# Design review: a minibinder for bacterial holo-[acyl-carrier-protein] synthase

The starting design was a helical, 91-residue minibinder set against a mostly helical face of bacterial holo-[acyl-carrier-protein] synthase. All structures and binding effects described here were computed, not measured.

Target sequence: MAIYGVGIDLIRVERIRELFNKSPEKAMKRLFTGQECDYCLKKRDPAPCFAMRFSAKEAFAKALGTGIGKDVGWKDVEVVPDNLGKPEIRLSKKLREYCLQHGIISWHLSLTDDGEYGAALVVLEKREEKD

Starting binder: MSEEKKREKILREIKEFVENGMFYRVLGYRDDDDPLGKIAWKMIDITEEYYDDDMTEEEFLEKLSEEDRELFLEFIDKYDEFEEELRKRRR

Computed backbone of the complex, before any changes:
């Protein structure tokens, strides 16, 4: 196994809560997929859920070396739970193809929060050359 | 900077900051009393009032007052510093 990149991001949950208090519909439209919104809005307090997804997108872009912007948009990186509830990253077709073209074959995610801060770690795995 | 260069700078960045939501990116990391955060909120308000997904970048630019255009230019410059800070903090 070879590492292409690693990204970590830390965010204050209150900043996401304040954003949503002021501009909930438009922030959701710009930053999150419908699935992410559906999942997080079921929570009694959605802010940590959204904060960790915000952070996951940033961490992915950091691991890739590009940052969120023209090449990696917010919705190109989607966080969805698997059937055990474990958060996983799904990529848009465009971003998945970009990753594969650069030898990136796997992406791993870990999320945590304490109610005040949320954090995301992303590890990008690349194809290993033969000995 | 000439008025034509200012127009071109804004036009190049509308897709990124308005359509792709980069004003919101700053608010995840900067408080409301931070100068960049204040500009971001103002630009979000302007964008939500004037910007329509069917609109061209030039149509949006023409709806902005001179004051709003100067604010957008200031944001673009400060955003470069913000990105540099985020990269350094990864180390």
């Amino acid at each position: 196994m070879a590492i292409y990149g690693v990204g970590i991001d830390l965010i204050r949950v209150e900043r996401i809560r304040e954003l949503f208090n002021k501009s909930p519909e438009k922030a959701m439209k710009r930053l999150f997929t419908g699935q992410e919104c559906d999942y997080c809005l079921k929570k009694r307090d959605p802010a940590p859920c959204f904060a960790m997804r915000f952070s996951a997108k940033e961490a992915f872009a950091k691991a890739l070396g590009t940052g969120i912007g023209k090449d990696v948009g917010w919705k190109d990186v989607e966080v969805v739970p698997d059937n055990l509830g474990k958060p996983e990253i799904r990529l848009s077709k465009k971003l998945r193809e970009y990753c594969l073209q650069h030898g990136i074959i796997s992406w791993h995610l870990s999320l945590t929060d304490d109610g005040e801060y949320g954090a995301a770690l992303v590890v990008l795995e690349k194809r290993e050359e033969k000995d | 900077m000439s008025e034509e260069k200012k127009r071109e700078k804004i036009l190049r960045e509308i897709k990124e900051f308005v359509e792709n939501g980069m004003f919101y990116r700053v608010l995840g990391y900067r408080d409301d009393d931070d100068p960049l955060g204040k500009i971001a909120w103002k630009m979000i308000d302007i964008t939500e009032e004037y910007y329509d997904d069917d609109m061209t970048e030039e149509e949006f630019l023409e709806k902005l007052s001179e004051e709003d255009r100067e604010l957008f230019l200031e944001f673009i410059d400060k955003y470069d510093e913000f990105e540099e800070e985020l990269r350094k903090r990864r180390r």

The binder's second helix lay at the center of the interface. Its Tyr24 rested among target Leu19, Lys26, Ala27, Arg30 and Leu31, Arg25 paired with target Glu58, and Tyr29 reached target Ile11 and Phe54. Helices 1 and 3 supplied flanking contacts.

Each round applied replacements to the template, the best design up to that point. Residues belong to the binder unless identified as the target's.

## 1. G28A/D77E

Gly28 in helix 2 grazed target Ile11, Arg15 and Phe54, while Asp77 in helix 5 made no stable contact. Carrying G28A/D77E, the binder was predicted to attach more firmly, and it became the template. Ala28 packed against target Phe54, and Tyr29 gained a hydrogen bond to target Glu58. The added methyl may have filled a small hydrophobic gap, though it was not tested alone.

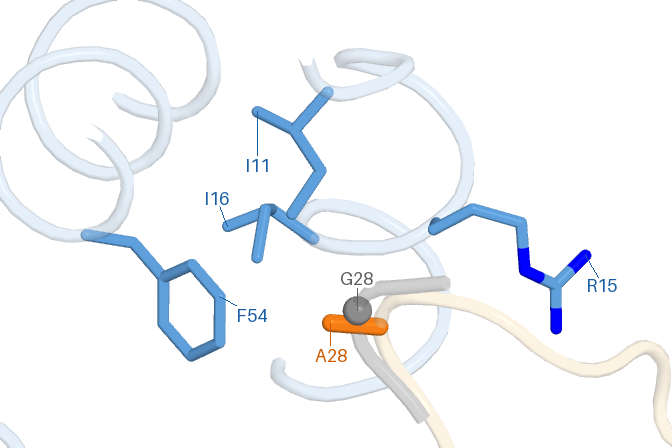
G28A beside target Ile11, Arg15 and Phe54, with the old side chain gray, the new one orange and target residues blue. Dashes in these pictures mark polar contacts in a single prediction; the description keeps to bonds found in a majority of the models.

## 2. E4R/N20S/R25S

Arg25 formed a salt bridge with target Glu58 and leaned on target Trp74, which also bonded to Asn20's backbone. Glu4 was outside the interface. The model indicated impaired binding. Ser20 kept the backbone bond, but Ser25 hardly reached the target and the binder shifted. Losing arginine's charge and reach was the likeliest cause.

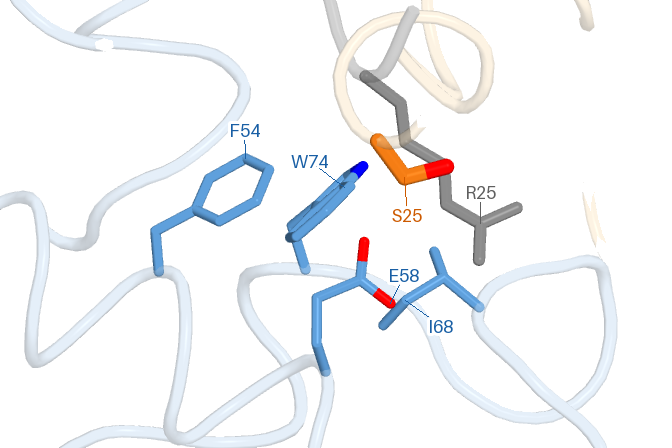
R25S with target Phe54, Glu58, Ile68 and Trp74.

## 3. L27D/A28W

In helix 2, Leu27 touched target Leu19 and bonded through its backbone to target Arg15, while Ala28 met target Phe54. For this variant, predicted binding deteriorated. The binder moved, leaving Asp27 near the like charge of target Asp9 and Trp28 without a steady partner. This hydrophobic patch probably suited neither the charge nor the bulk.

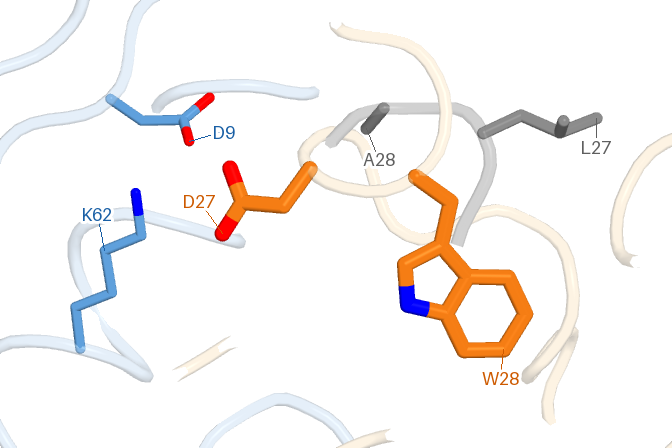
L27D/A28W near target Asp9 and Lys62, with the old binder overlaid on the new pose.

## 4. L11K/W41I/R90S

Trp41 in helix 3 covered target Leu19, Lys22 and Ser23. Arg90, in the tail, paired with target Asp9 but sat near target Lys62, and Leu11 had no lasting contact. With these replacements applied, computed binding went up, and all were carried forward. Ile41 touched only target Lys22, while Ser90 hydrogen-bonded to target Lys62. Relief of charge repulsion may have outweighed the lost salt bridge.

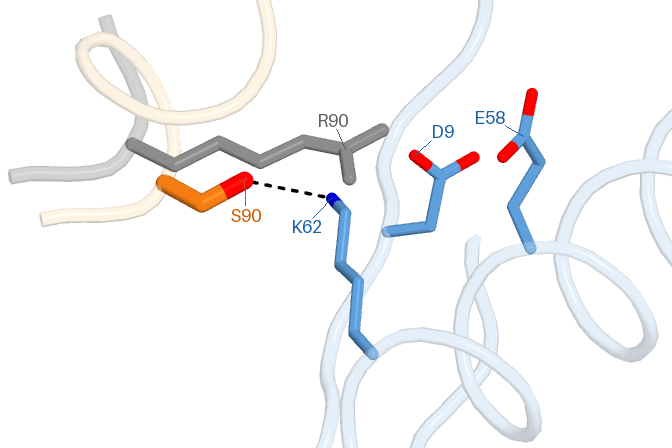
R90S with target Asp9, Glu58 and Lys62.

## 5. V18P/E48I

The backbone of Val18 in helix 1 bonded to target Arg30. Glu48 in helix 3 hydrogen-bonded to target Ser23 and lay against target Lys26. With V18P/E48I in place, the binder was predicted to fall far short of the template. The pose shifted, Pro18 met target Gly69, and Asn20 lost its bonds to target Gly69 and Trp74. Proline may have distorted helix 1, and isoleucine could not reproduce glutamate's hydrogen bond.

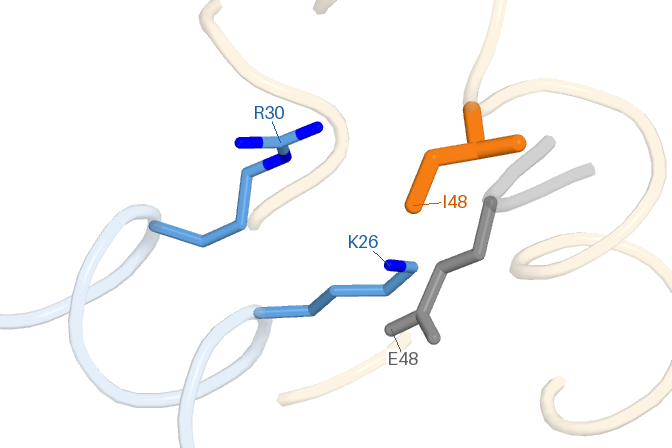
E48I near target Lys26 and Arg30, with the old binder overlaid on the new pose.

## 6. V18I/D31S/I39L/Y50L

Val18 held target Arg30 through its backbone, and loop residue Asp31 brushed target Arg15. Ile39 and Tyr50 in helix 3 had no steady target partners. Carrying these replacements, the binder was expected to attach more firmly, and it became the template. Ile18 kept the backbone bond, and Asn20 gained a hydrogen bond to the backbone of target Trp74. The replaced positions gained no contacts, so the benefit may have been indirect.

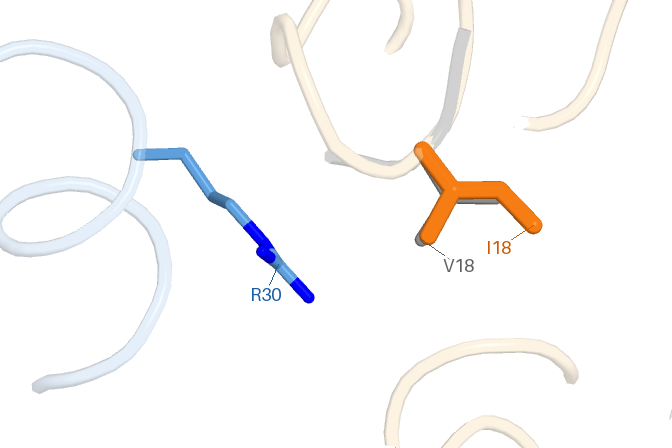
V18I beside target Arg30.

## 7. E16Q/Y24R/R25L/Y29F

Glu16 in helix 1 bonded to the backbone of target Lys70, and Tyr24 filled the patch between target Leu19 and Leu31. Arg25 and Tyr29 both engaged target Glu58. The model indicated severely impaired binding and could not place the binder reliably. Removing both polar partners of target Glu58 while putting a positive charge near target Lys26 and Arg30 plausibly undid the central interface.

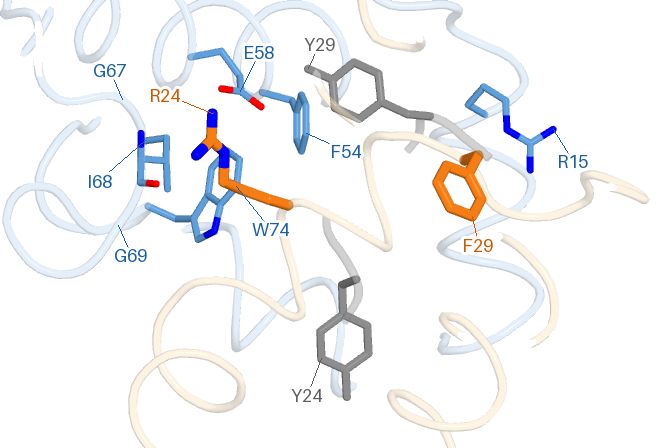
Y24R/Y29F overlaid on the earlier pose, with target Arg15, Phe54, Glu58 and Trp74.

## 8. I18L/R30A/S31D/T47S

The backbones of binder Ile18 and Arg30 bonded to target Arg30 and Arg15, respectively. Ser31 skimmed target Arg15, and Thr47 had no stable contact. For this variant, modelled binding deteriorated. Both backbone bonds survived and Ser47 added one to target Lys26, but Asn20 lost hydrogen bonds and Met22 left target Ile68. Those distant losses may explain the result.

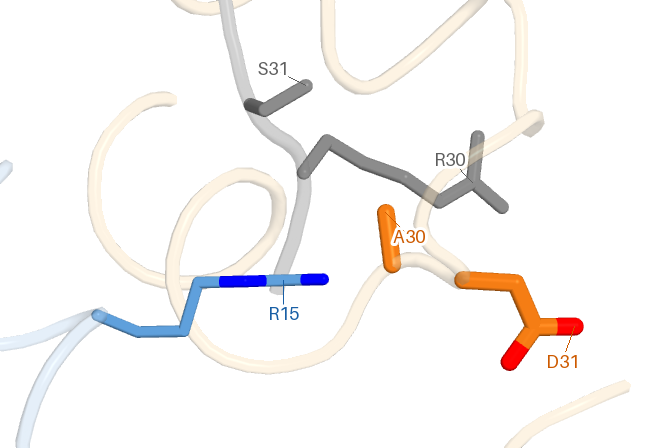
R30A/S31D beside target Arg15.

## 9. E16V/Y29N

Glu16 bonded to the backbone of target Lys70, while Tyr29 packed against target Ile11 and Phe54 and bonded to target Glu58. With E16V/Y29N applied, predicted binding went down. Val16 offered only packing, and Asn29 scarcely touched the target. Asparagine was probably too short to stand in for either the ring or its hydroxyl.

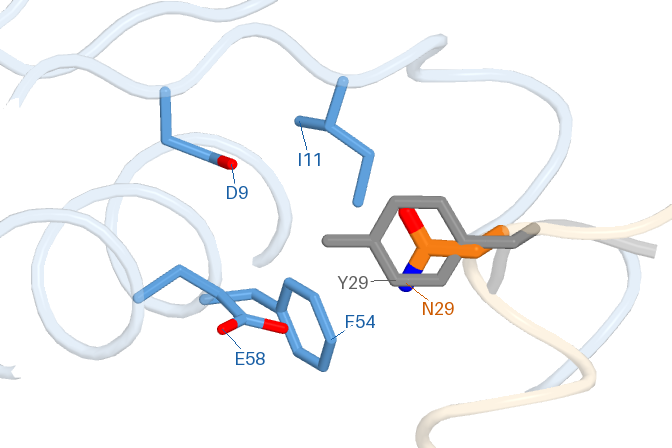
Y29N with target Asp9, Ile11, Phe54 and Glu58.

## 10. E19Y/R25N

Glu19 in helix 1 grazed target Arg30, and Arg25 engaged target Glu58 and Trp74. With this pair in place, the binder greatly underperformed the template in the prediction. No dependable pose emerged. As in round 2, losing the long, positive side chain at position 25 was a likely cause, though Tyr19 may have contributed.

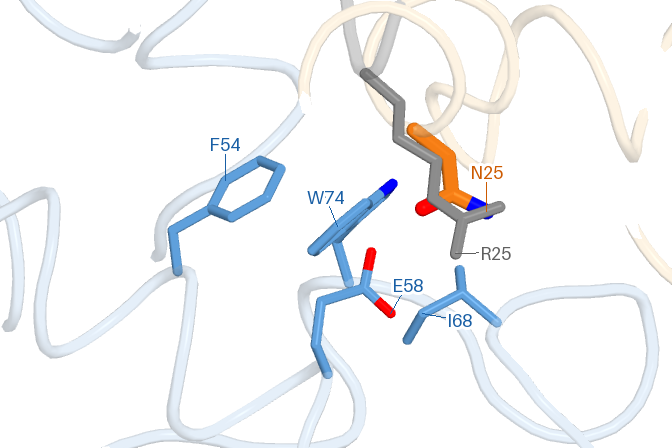
R25N with target Phe54, Glu58, Ile68 and Trp74.

## 11. I18E/E19Y/Y24M

Ile18 and Glu19 sat by target Arg30, while Tyr24 spanned target Leu19, Ser23, Lys26, Ala27, Arg30 and Leu31. Carrying these replacements, the binder was predicted to attach far less firmly. Glu18 formed salt bridges with target Lys26 and Arg30, but Met24 reached only target Leu19, Lys26 and Leu31. New charge pairs apparently could not make up for the ring's broad packing.

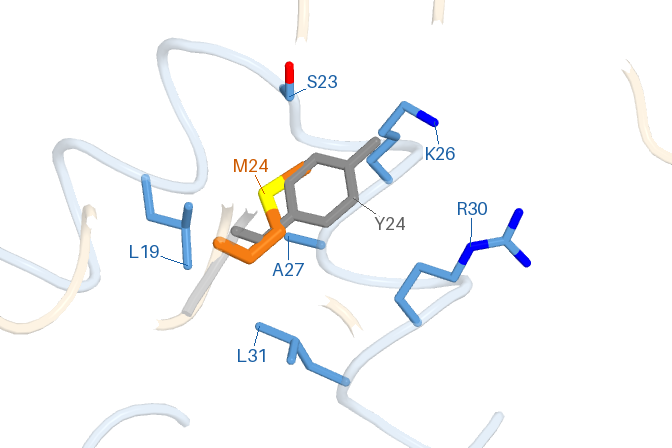
Y24M among target Leu19, Ser23, Lys26, Ala27, Arg30 and Leu31.

## 12. S31G/E48Q

Ser31 lightly touched target Arg15, and Glu48 met target Ser23 and Lys26. The model indicated impaired binding. Gln48 kept the same contacts, while Leu27 lost its backbone bond to target Arg15. Glycine may have loosened the loop, or neutral glutamine may have attracted target Lys26 less.

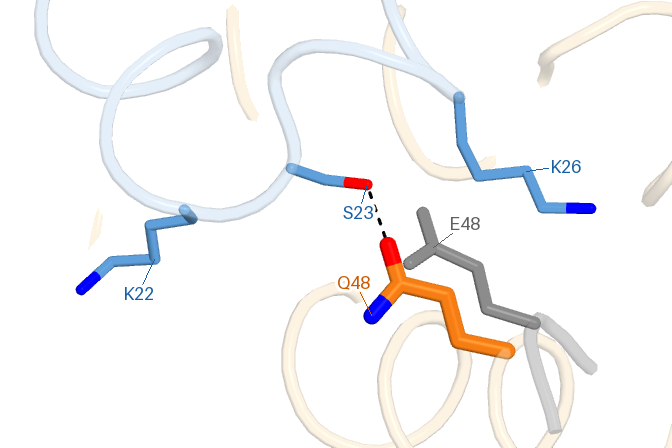
E48Q with target Lys22, Ser23 and Lys26.

## 13. I18F/E19S/S31D/S90R

Ile18 and Ser90 hydrogen-bonded to target Arg30 and Lys62, respectively, while Glu19 and Ser31 made only glancing contacts. For this variant, predicted binding deteriorated sharply. Phe18 lost the backbone bond, and Arg90 put a positive charge back beside target Lys62. Repulsion there would fit round 4, although neither round isolated it.

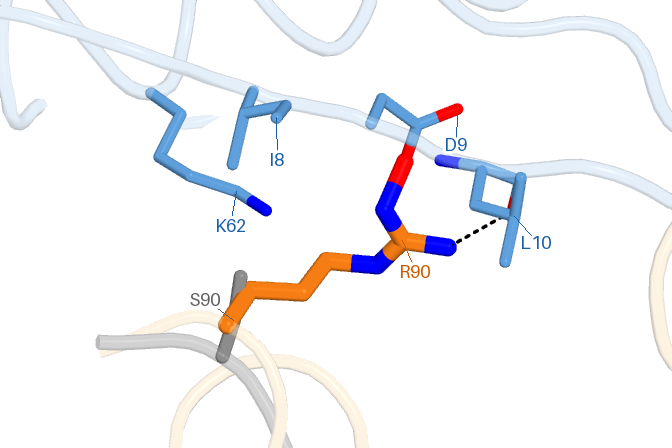
S90R with target Ile8, Asp9, Leu10 and Lys62.

## 14. M22W/A28Q

In helix 2, Met22 rested on target Ile68 and Ala28 on target Phe54. With M22W/A28Q applied, computed binding went down steeply. Trp22 additionally reached target Gly69 and Gln28 reached target Ile11, but Asn20 and Leu27 lost hydrogen bonds. The larger side chains probably kept the helix from seating properly.

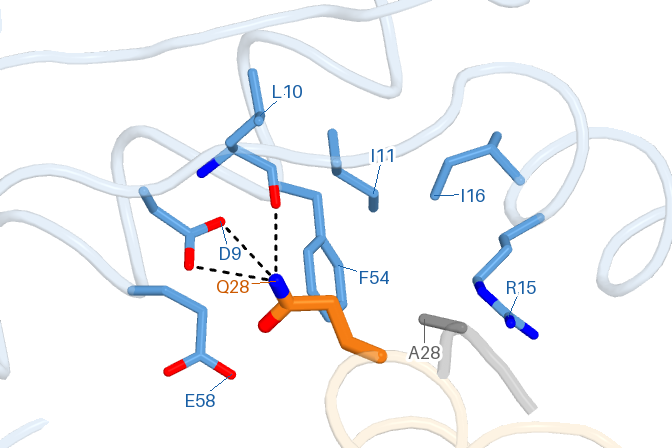
A28Q with target Ile11, Arg15, Phe54 and Glu58.

## 15. E19H/R25K/L27M

Glu19 brushed target Arg30, Arg25 paired with target Glu58, and Leu27 met target Arg15 and Leu19. With these replacements in place, the binder was expected to underperform the template. Lys25 preserved the salt bridge and His19 bonded to target Arg30. However, Met27 lacked the backbone bond to target Arg15 and Tyr29 lost its bond to target Glu58, suggesting that geometry mattered alongside charge.

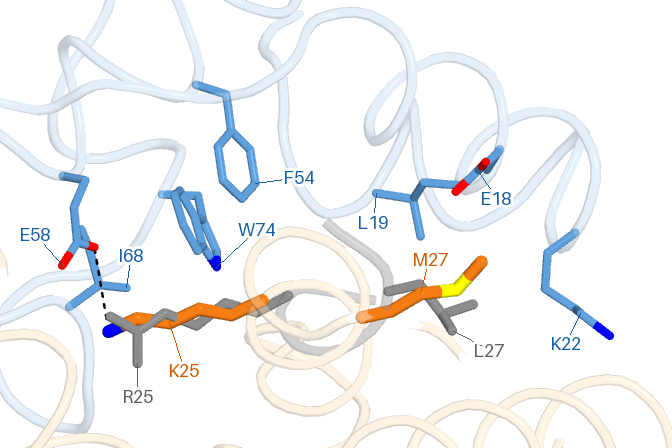
R25K/L27M with target Glu18, Leu19, Lys22, Glu58 and Trp74.

## 16. E19D/D32M/S90A

Glu19 and loop residue Asp32 skimmed target Arg30 and Arg15, respectively, and Ser90 bonded to target Lys62. Carrying this set, the binder was predicted to attach less firmly. Asp19 paired with target Arg30, and Met32 touched target Glu18 and Lys22. Ala90 lost its contact, however, and further losses at Asn20 and Met22 probably helped outweigh the gains.

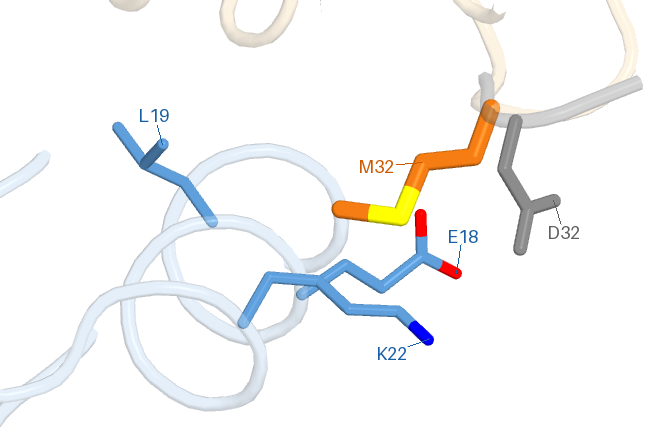
D32M with target Glu18, Leu19 and Lys22.

## 17. A28E/R30I/E74R

Ala28 touched target Phe54, the backbone of binder Arg30 bonded to target Arg15, and Glu74 lay outside the interface. The model indicated greatly impaired binding. Ile30 kept the backbone bond, but Glu28 sat near target Asp9 and Glu58. Repulsion among these acids was the most plausible cause.

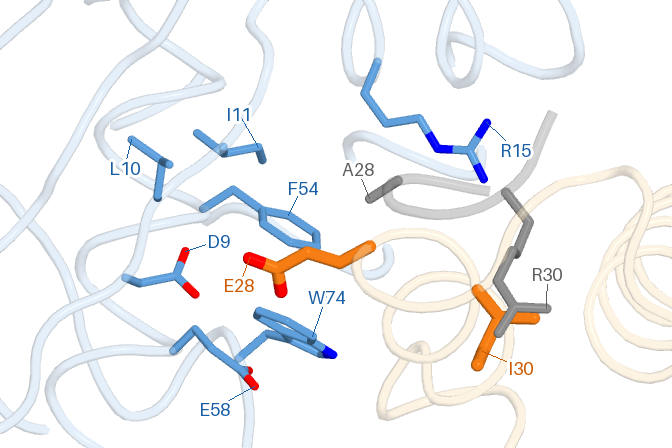
A28E/R30I with target Asp9, Arg15, Phe54 and Glu58.

## 18. M22K/E48K/Y51D/E83D

Met22 contacted target Ile68, and Glu48 met target Ser23 and Lys26. Tyr51 and Glu83 grazed target Arg30 and Ile68, respectively. For this variant, modelled binding deteriorated severely. Neither new lysine held a steady contact. Asp51 paired with target Lys26 and Arg30, but Asp53 lost its bridge to the latter. Lysine probably suited neither the hydrophobic partner of position 22 nor the positive surroundings of position 48.

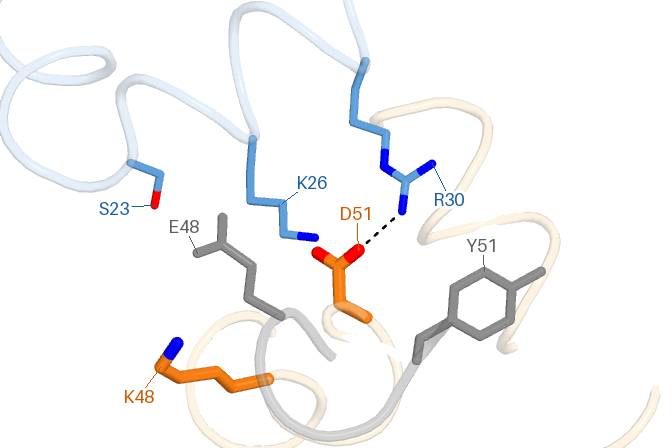
E48K/Y51D with target Ser23, Lys26 and Arg30.

## 19. G21I/Y24V/A28Y

Gly21, just before helix 2, lightly touched target Arg30, Leu31 and Trp74. Tyr24 covered its broad patch, and Ala28 met target Phe54. With these replacements applied, predicted binding fell sharply, and the binder found no reliable placement. Crowding at two small positions, together with the loss of the ring at position 24, may have spoiled the fit.

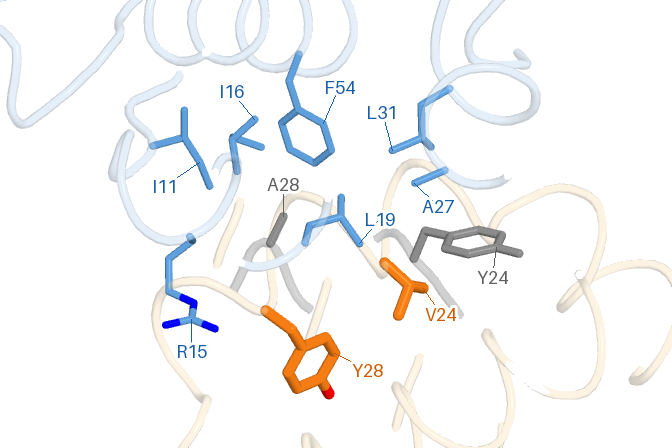
Y24V/A28Y overlaid on the earlier pose, with target Ile11, Leu19, Leu31 and Phe54.

## The resulting design

The best design came from round 6 and was predicted to bind far better than the start. It carried L11K/V18I/G28A/D31S/I39L/W41I/Y50L/D77E/R90S.

Final binder: MSEEKKREKIKREIKEFIENGMFYRVLAYRSDDDPLGKLAIKMIDITEELYDDDMTEEEFLEKLSEEDRELFLEFIEKYDEFEEELRKRSR

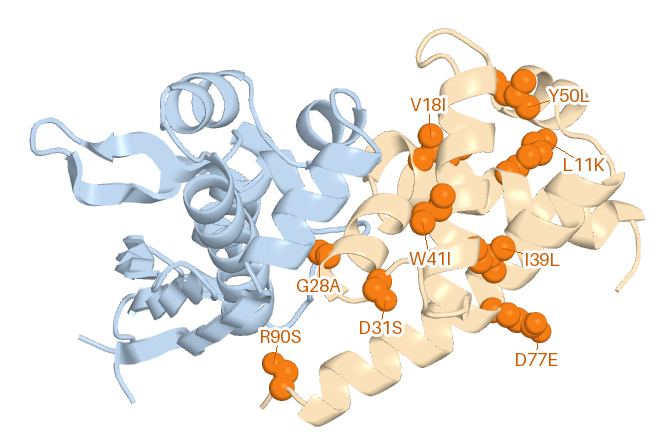
The final complex, with the target pale blue, the binder pale orange and side chains that differ from the start as orange spheres.

## What this target wants

Because replacements always came in groups, preferences at single positions remain inferences. The predictions favored an interface built on helix 2. Tyr24 supplied a broad ring between target Leu19 and Leu31, Arg25 a long positive side chain for target Glu58 and Trp74, and Tyr29 a ring for target Ile11 and Phe54 with a hydroxyl for target Glu58. Hydrophobic Met22 and Leu27 covered target Ile68 and Leu19. Alanine was favored at position 28, where every variant with something larger fared worse.

Around that core, the predictions favored keeping the hydrogen bonds of Glu16, Ile18 and Asn20 and the backbone bonds to target Arg15. They also favored acidic Glu48 and Asp53 facing target Lys26 and Arg30, and a small, polar Ser90 beside target Lys62.

They disfavored proline at position 18, acids at 27 or 28, positive charge at 22, 48 or 90, and smaller side chains at 24, 25 or 29. New salt bridges at the edge did not rescue predicted binding when central contacts were lost.